The target was an archaeal thiamine-binding protein of the MTH1187 family.

Target sequence: MYIGFLIVSPLDKGPSLSRYVKKAVEAVRSSGLEYQVTPMGTVIQSEKLDDIFQCAKAAVEAVRNEGSDRISLTLKVDIRYDRDISMSSKLRSIDEA

Starting minibinder sequence: SVEEEMYAYFEAGQEYMAERYASYKEQGYESVEEIIAMLEAEIAEDPGDLDSPFDREFAAIMKQRLILEKRYFERLLAKLQS

Co-folded model of the target and the binder:
């Protein structure tokens, strides 16, 4: 399981973020990946690393299609092969404390 | 509080805020005061049709992000004036 943290932002629309970020999140929703929206970005997960990258690309394209000519993409991926991870197991660990 | 934790998170995300500041300057915003005023206007904007739980949650999350951006620039302004 791969977990990514995704931020996609227009850099040419002043403070007008919601319209563009909503399109990026709609693209994430359409990907079918498990996801969670947070104030700083969107958490996504997949069994396939390529799905993470394709989802990020789709999010950027959505912002571009909405009319932004200058886009920032930040993607951090937690990659580990020594055990299985998920958004749900991270939440359960917090609850156990 | 949640607000305090989110504020600290934006402080730790200095690269994101530096990028936003640089982009505002490239777009012709000439002062930190002007940026704060534009963020205030965006925060106050009515999100419109919020029929779904997703749209309501998303609008609240985006308002939180803008409030944290505004706080970053308010702190920057205070530093520039001291």
């Amino acid at each position: 399981m791969y977990i990514g943290f995704l931020i996609v932002s227009p850099l040419d629309k002043g403070p007008s973020l919601s319209r563009y970020v909503k399109k990026a999140v709609e693209a994430v929703r359409s990907s079918g990946l498990e996801y969670q929206v947070t104030p700083m970005g969107t958490v996504i997960q997949s069994e396939k690393l390529d799905d993470i990258f394709q989802c990020a690309k789709a999010a950027v394209e959505a912002v571009r299609n909405e009319g932004s000519d200058r886009i920032s993409l930040t993607l951090k991926v937690d990659i580990r092969y020594d055990r299985d991870i998920s958004m749900s197991s991270k939440l359960r660990s917090i609850d156990e404390a | 509080s949640v607000e305090e934790e989110m504020y600290a998170y934006f402080e730790a995300g200095q690269e994101y805020m530096a990028e936003r500041y640089a982009s505002y300057k490239e777009q012709g915003y000439e002062s930190v005061e002007e940026i704060i005023a534009m963020l205030e206007a965006e925060i106050a904007e009515d999100p419109g049709d919020l029929d779904s739980p997703f749209d309501r949650e998303f609008a609240a999350i985006m308002k939180q992000r803008l409030i944290l951006e505004k706080r970053y620039f308010e702190r920057l302004l205070a530093k520039l004036q001291s």

All structures and outcomes described here were computed predictions, with no measurement of affinity behind them.

The first candidate, Arg20Lys/Glu69Arg, ranked far lower than the starting design, which remained the running best. Arg20, in binder helix 1, had hydrogen-bonded to the backbone of target Pro10 and Gly14 and rested against Leu17, whereas Glu69 in helix 3 had only grazed Leu17. The altered binder could not be placed reliably on the target. Lysine keeps the charge of arginine but lacks the branched guanidinium group that may have bridged the target loop, although Glu69Arg could also have contributed.

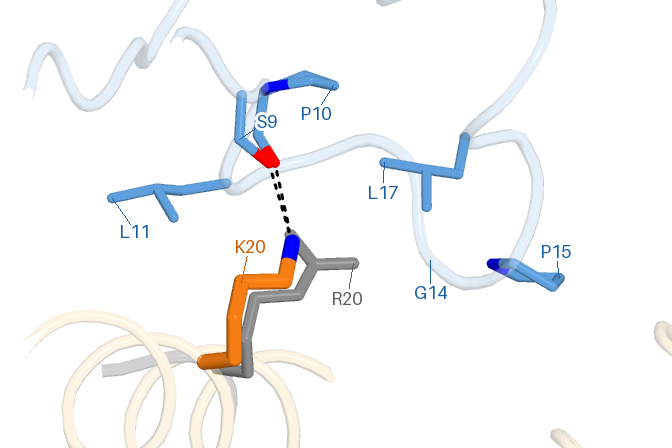
Arg20Lys beside target Pro10, Gly14 and Leu17, with the old side chain in gray, the new one in orange and target residues in blue. These views use one predicted model apiece and draw its polar contacts as dashes; the text goes by what most predictions agree on, which may be fewer bonds.

Tyr9Phe left predicted binding essentially unchanged and was not carried forward. Without its hydroxyl, this helix 1 ring lay against target Phe5 instead of Met40, and binder Ile61 gained a contact with target Thr38. One nonpolar contact appeared to have been exchanged for another of similar value.

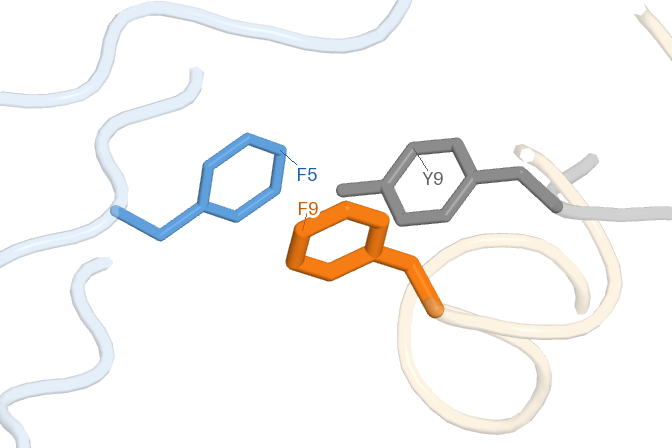
Tyr9Phe near target Phe5, with the old binder superimposed on the new pose.

For Gln64Leu, in helix 3, the predicted effect was strongly negative. Both side chains lay against target Pro39. Elsewhere, binder Ser23 gained a hydrogen bond to the backbone of target Leu11, and binder Gln27 lost its packing against target Asp12. These modest changes did not explain so large a decline.

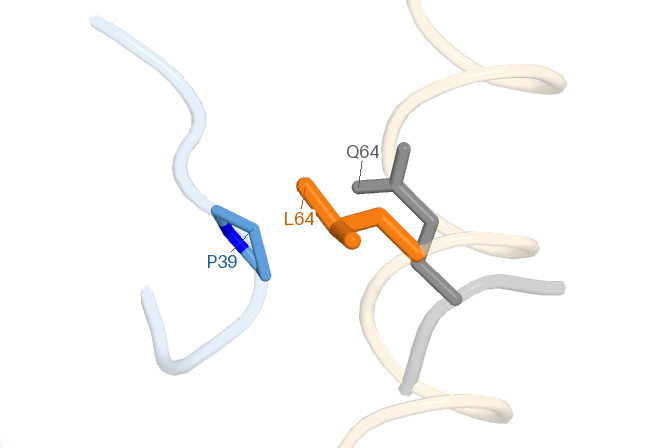
Gln64Leu next to target Pro39.

Tyr9Leu/Leu66Asn was inferior to the running best by the score. Binder Leu9 found no stable partner to replace the tyrosine's contact with target Met40. In helix 3, Leu66 had lightly touched target Pro15 and Leu17, and asparagine kept only the marginal contact with Pro15. Both substitutions reduced the nonpolar surface offered to the target, so either could have been responsible.

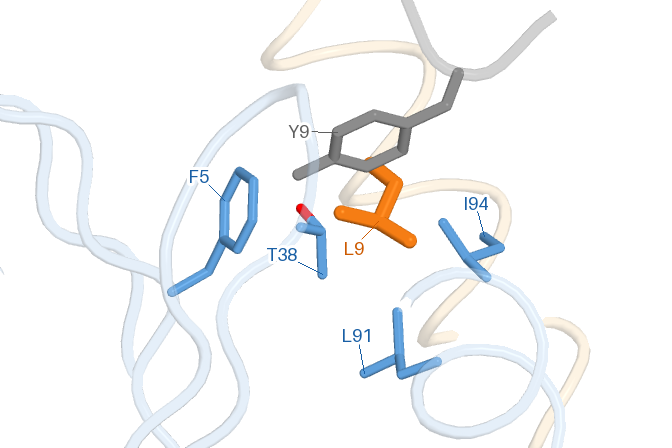
Tyr9Leu with target Phe5, Thr38, Leu91 and Ile94, the old binder overlaid on the new pose.

Predicted binding was much weaker with Tyr9Lys/Glu19Gln. Lys9 made no lasting contact with the target, while Gln19, further along helix 1, kept the hydrogen bond to target Ser72 but no longer packed against Leu11. Binder Arg20 and Tyr24 also lost their contacts with target Gly14, and a hydrogen bond to the Leu11 backbone passed from binder Gln27 to Ser23. The pair seemed to have unsettled the hold on the target loop well beyond the substituted sites.

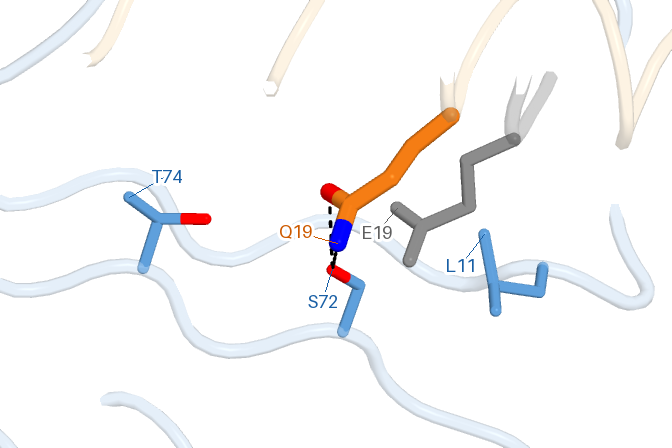
Glu19Gln with target Leu11, Ser72 and Thr74.

At the same positions, Tyr9His/Glu19Asp ranked far lower than the running best. Neither new residue engaged the target steadily, so their predecessors' contacts with target Met40, Leu11 and Ser72 disappeared, and the contacts with target Gly14 were again lost. Aspartate retains the charge of glutamate but is one methylene shorter, which suggested that reach mattered at position 19, though its effect could not be separated from that of the histidine.

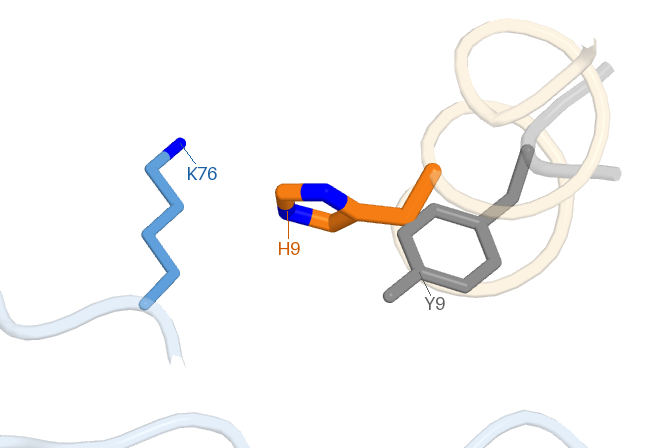
Tyr9His and target Lys76, with the old binder superimposed on the new pose.

Arg20Ile/Tyr24Lys had a negative predicted effect. The isoleucine side chain could not donate the arginine's hydrogen bonds and merely brushed target Leu11. Binder Lys24 bonded to the backbone of target Lys13, replacing the tyrosine's packing against Gly14 and Pro15. New contacts arose elsewhere, including a hydrogen bond from binder Tyr16 to target Ser9, but apparently did not compensate for the looser fit around the loop.

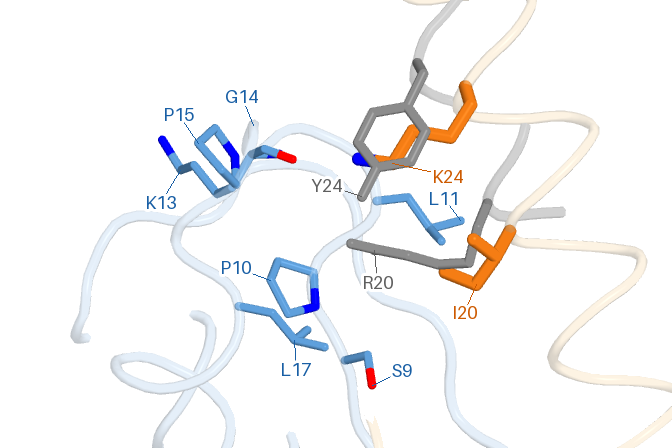
Arg20Ile/Tyr24Lys along the target segment containing Pro10, Leu11, Lys13, Gly14 and Pro15.

The helix 3 candidate Phe54Lys/Arg65Gln was markedly inferior by the score. Phe54 had lain against Val25 and Arg29 on a target helix, and Arg65 had both packed against target Pro39 and bonded to its backbone. No dependable model of the new complex emerged. Altering two separate attachment points, one by exchanging an aromatic ring for a charge, may have left helix 3 poorly anchored.

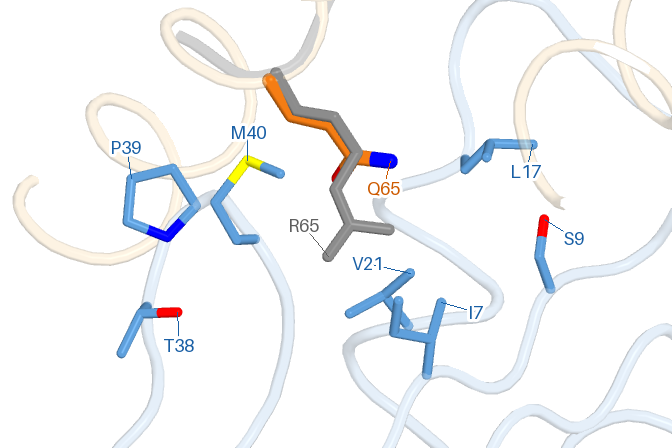
Arg65Gln among target Leu17, Val21, Thr38, Pro39 and Met40.

With Glu26Asp/Phe54Tyr, predicted binding was weaker. The shorter Asp26 in helix 1 preserved the salt bridge to target Arg70. Binder Tyr54, however, only skimmed target Lys22, Val25, Glu26 and Arg29, where phenylalanine had packed against Val25 and Arg29, and binder Arg65 lost its bond to target Pro39. The added hydroxyl may have suited this patch poorly, but it was not tested alone.

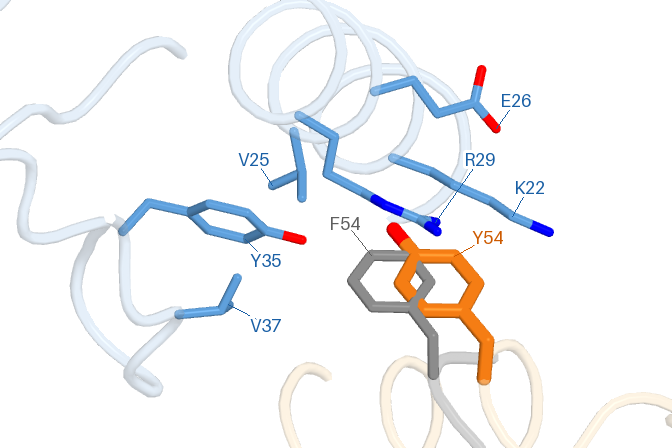
Phe54Tyr facing target Lys22, Val25, Glu26 and Arg29.

Glu26Tyr/Leu39Val ranked lower than the starting design. Binder Tyr26 lay against target Asp12 and Arg70 but could not form the salt bridge, while Val39 in helix 2 touched target Pro15 as faintly as leucine had. Binder Arg20 and Tyr24 lost their contacts with target Gly14. The missing charge pair and the disturbed loop contacts were both plausible causes.

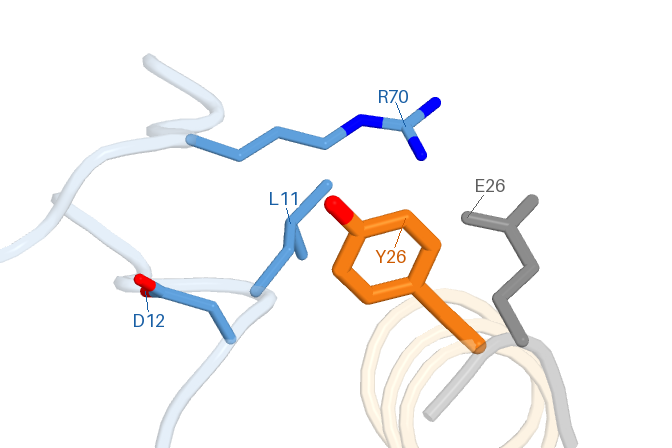
Glu26Tyr with target Leu11, Asp12 and Arg70.

Tyr16Gln/Ser23Ala ranked higher and became the running best. In helix 1, Tyr16 had packed against target Ile7 and Met40; glutamine kept the Ile7 contact and used its amide to hydrogen-bond to the Met40 backbone. Ala23 lay against target Leu11 as serine had, but offered it a wholly nonpolar side chain. Either change could have improved the chemical match. Binder Ile61 also gained a contact with target Thr38, while binder Arg65 lost its bond to the target Pro39 backbone, which therefore seemed dispensable.

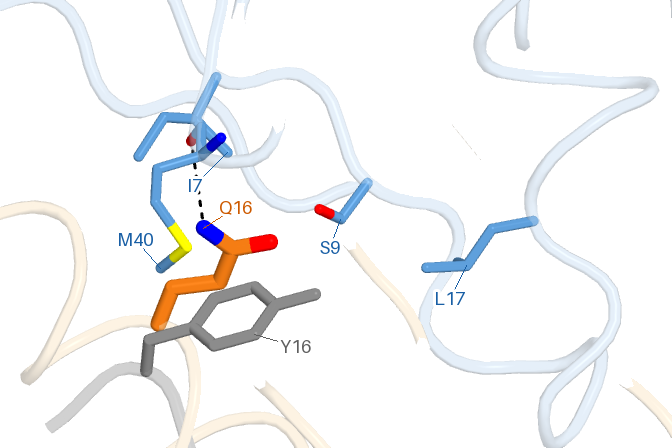
Tyr16Gln with target Ile7, Ser9, Leu17 and Met40.

Added to this design, Glu5Ser/Ala12Glu had a positive predicted effect, and both substitutions were retained. Glu5, near the start of helix 1, had formed a salt bridge with target Lys90 but also sat close to the like-charged Asp78. Serine gave up both interactions and rested against target Thr38. Binder Glu12 kept the alanine's contact with target Phe5 and added packing and a salt bridge with Lys76. In effect, a negative charge had moved two turns along the helix, possibly into more favorable surroundings.

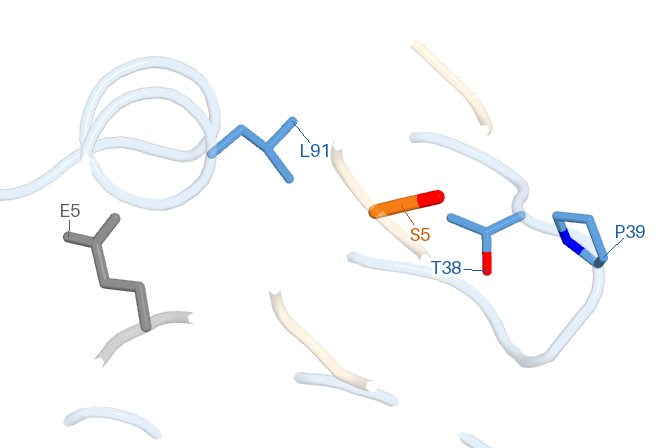
Glu5Ser near target Thr38, Pro39 and Leu91, with the old binder overlaid on the new pose.

Glu12Thr/Arg65Lys was inferior by the score to the updated running best. Thr12 still touched target Phe5 but lost the packing and charge pairing with Lys76. Binder Lys65 reached target Pro39 but, unlike arginine, not Met40, and the hydrogen bond from binder Gln16 moved from Met40 to target Thr74. The decline could thus have originated around either Lys76 or Met40.

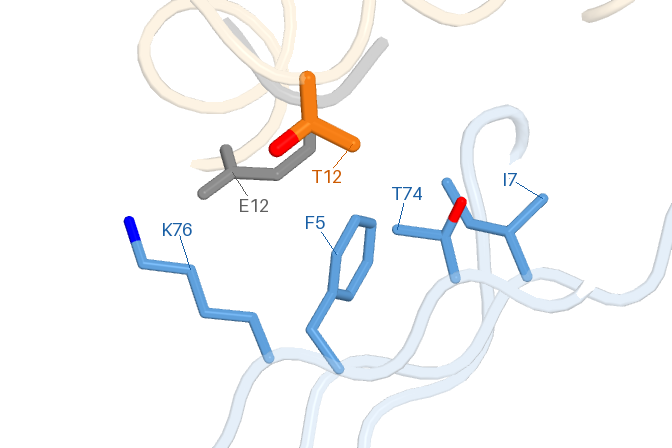
Glu12Thr with target Phe5, Ile7, Thr74 and Lys76.

The single substitution Arg20Leu weakened predicted binding. In the running best, the arginine had hydrogen-bonded to target Ser9 and the backbone of Pro10 and Lys13 while packing against Leu17. Leucine made only glancing contact with target Pro10 and Leu11, and binder Gln16 exchanged its bond to target Met40 for one to Ser9. This candidate isolated position 20 and supported the inference that the loop called for a long hydrogen-bond donor there.

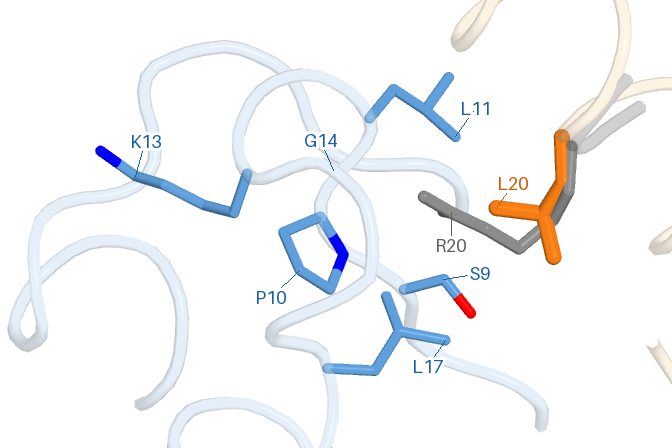
Arg20Leu beside target Ser9, Pro10, Leu11, Lys13 and Leu17.

Val2Leu/Gln16Tyr, which restored the original residue at position 16, ranked lower. Binder Leu2 lost the valine's contact with target Pro39. Tyr16 again packed against target Ile7 and Met40, without the backbone hydrogen bond. Since binder Ala23 was still present, the result was consistent with a preference for glutamine at position 16, although the change at position 2 prevented a firm assignment.

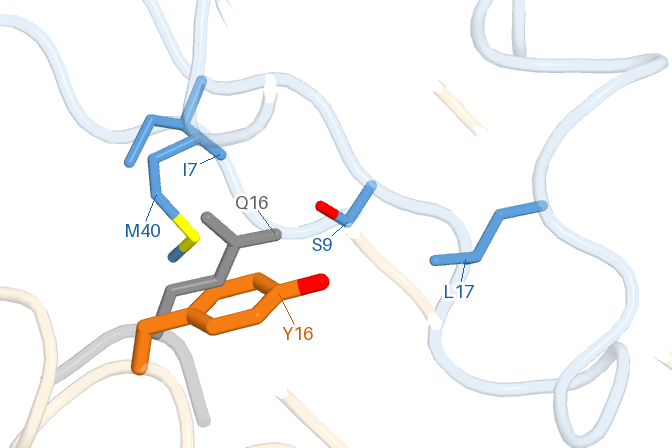
Gln16Tyr with target Ile7, Ser9, Leu17 and Met40.

Predicted binding was stronger with Met38Ala, which was carried forward. Alanine preserved the contact between this helix 2 position and target Pro15. Binder Glu42, Phe58 and Arg65 gained packing against target Pro15, Val25 and Leu17, respectively, although the salt bridge from binder Glu12 to target Lys76 was lost. Replacing a long, flexible side chain with a small, helix-favoring one may have let helices 2 and 3 settle more closely onto the target.

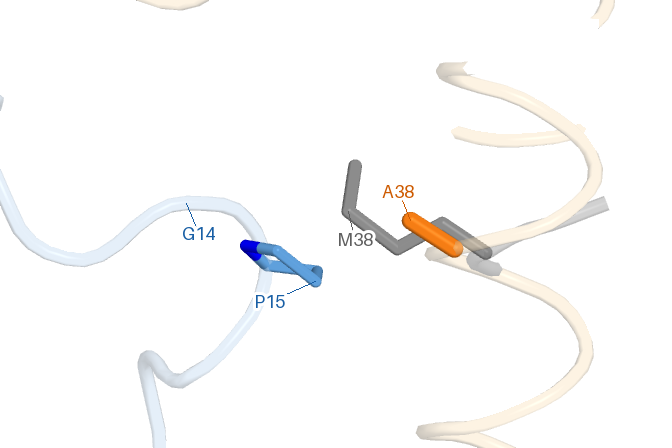
Met38Ala next to target Gly14 and Pro15.

The predicted effect of Glu19Asn/Arg65Phe was large and negative. Binder Asn19 stayed against target Leu11 but did not bond to Ser72, echoing the short reach of aspartate. Phe65 kept the contacts with target Leu17 and Pro39 but not Met40, and binder Gln27 lost its bond to the Leu11 backbone. Both substitutions removed a charge as well as a contact, and their shares of the decline remained unresolved.

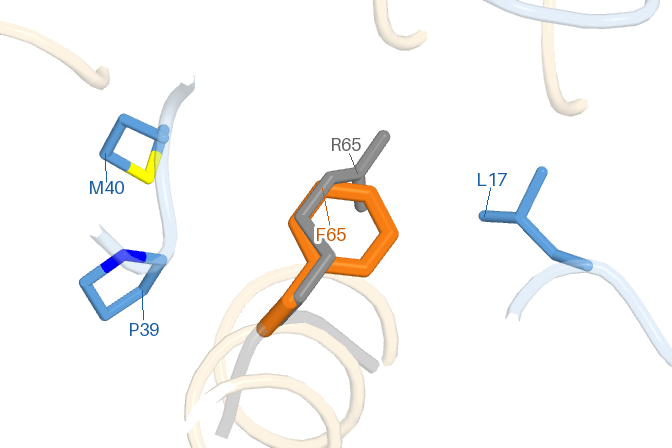
Arg65Phe among target Leu17, Pro39 and Met40.

Phe10Tyr ranked about level with the running best and was not adopted. Neither ring at this helix 1 position made a persistent contact with the target. Binder Glu12 regained its salt bridge with target Lys76, and binder Arg20 its hydrogen bond to target Ser9, suggesting that these interactions could come and go with little consequence.

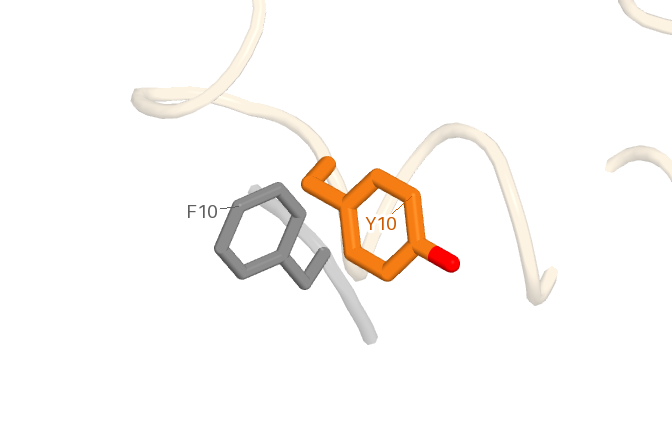
Phe10Tyr on the binder, with no target residue near enough to be shown.

The best design overall was Glu5Ser/Ala12Glu/Tyr16Gln/Ser23Ala/Met38Ala. It ranked far higher than the starting design, and its interface was predicted with confidence.

Final binder sequence: SVEESMYAYFEEGQEQMAERYAAYKEQGYESVEEIIAALEAEIAEDPGDLDSPFDREFAAIMKQRLILEKRYFERLLAKLQS

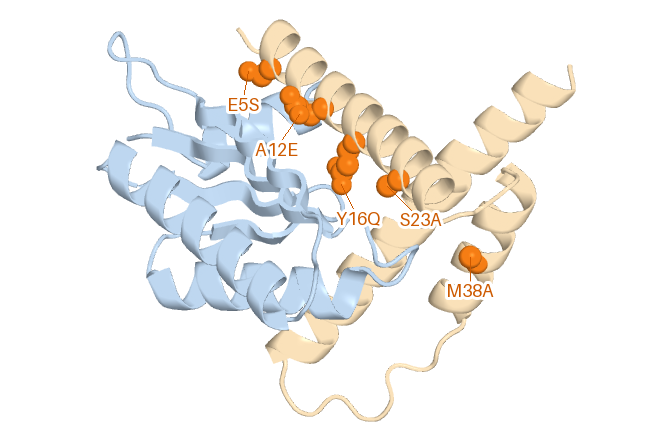
The final complex, with the target in pale blue, the binder in pale orange and the side chains that differ from the start as orange spheres.

Taken together, the predictions favored a binder that held the target loop from Pro10 to Pro15 through both backbone hydrogen bonds and close packing. Binder Arg20 and Gln27 supplied the long donors, Tyr24 an aromatic surface, and Ala23 and Ala38 small nonpolar contacts. Alongside them, the acidic binder residues Glu19 and Glu26 reached target Ser72 and Arg70. Earlier in helix 1, the favored designs carried tyrosine or phenylalanine at position 9, glutamine at 16 for the target Met40 backbone, and a neutral residue at 5 together with glutamate at 12, although the salt bridge from the latter did not persist.

Helix 3 carried the other side of the modelled interface. Its nonpolar Phe54, Phe58, Ile61 and Met62 covered target Leu17, Val21, Val25 and Val37, while binder Asp55 paired with target Lys22, and binder Gln64 and Arg65 lay against target Pro39. Of these binder positions, only 54, 64 and 65 were varied.

The clearest substitutions to avoid were leucine at position 20 or 64, each of which weakened predicted binding on its own. On the less direct evidence of paired substitutions, the predictions also disfavored leucine, lysine or histidine at position 9, shortening or neutralizing Glu19, removing the charge at 26, adding polarity at 54, and replacing Arg65.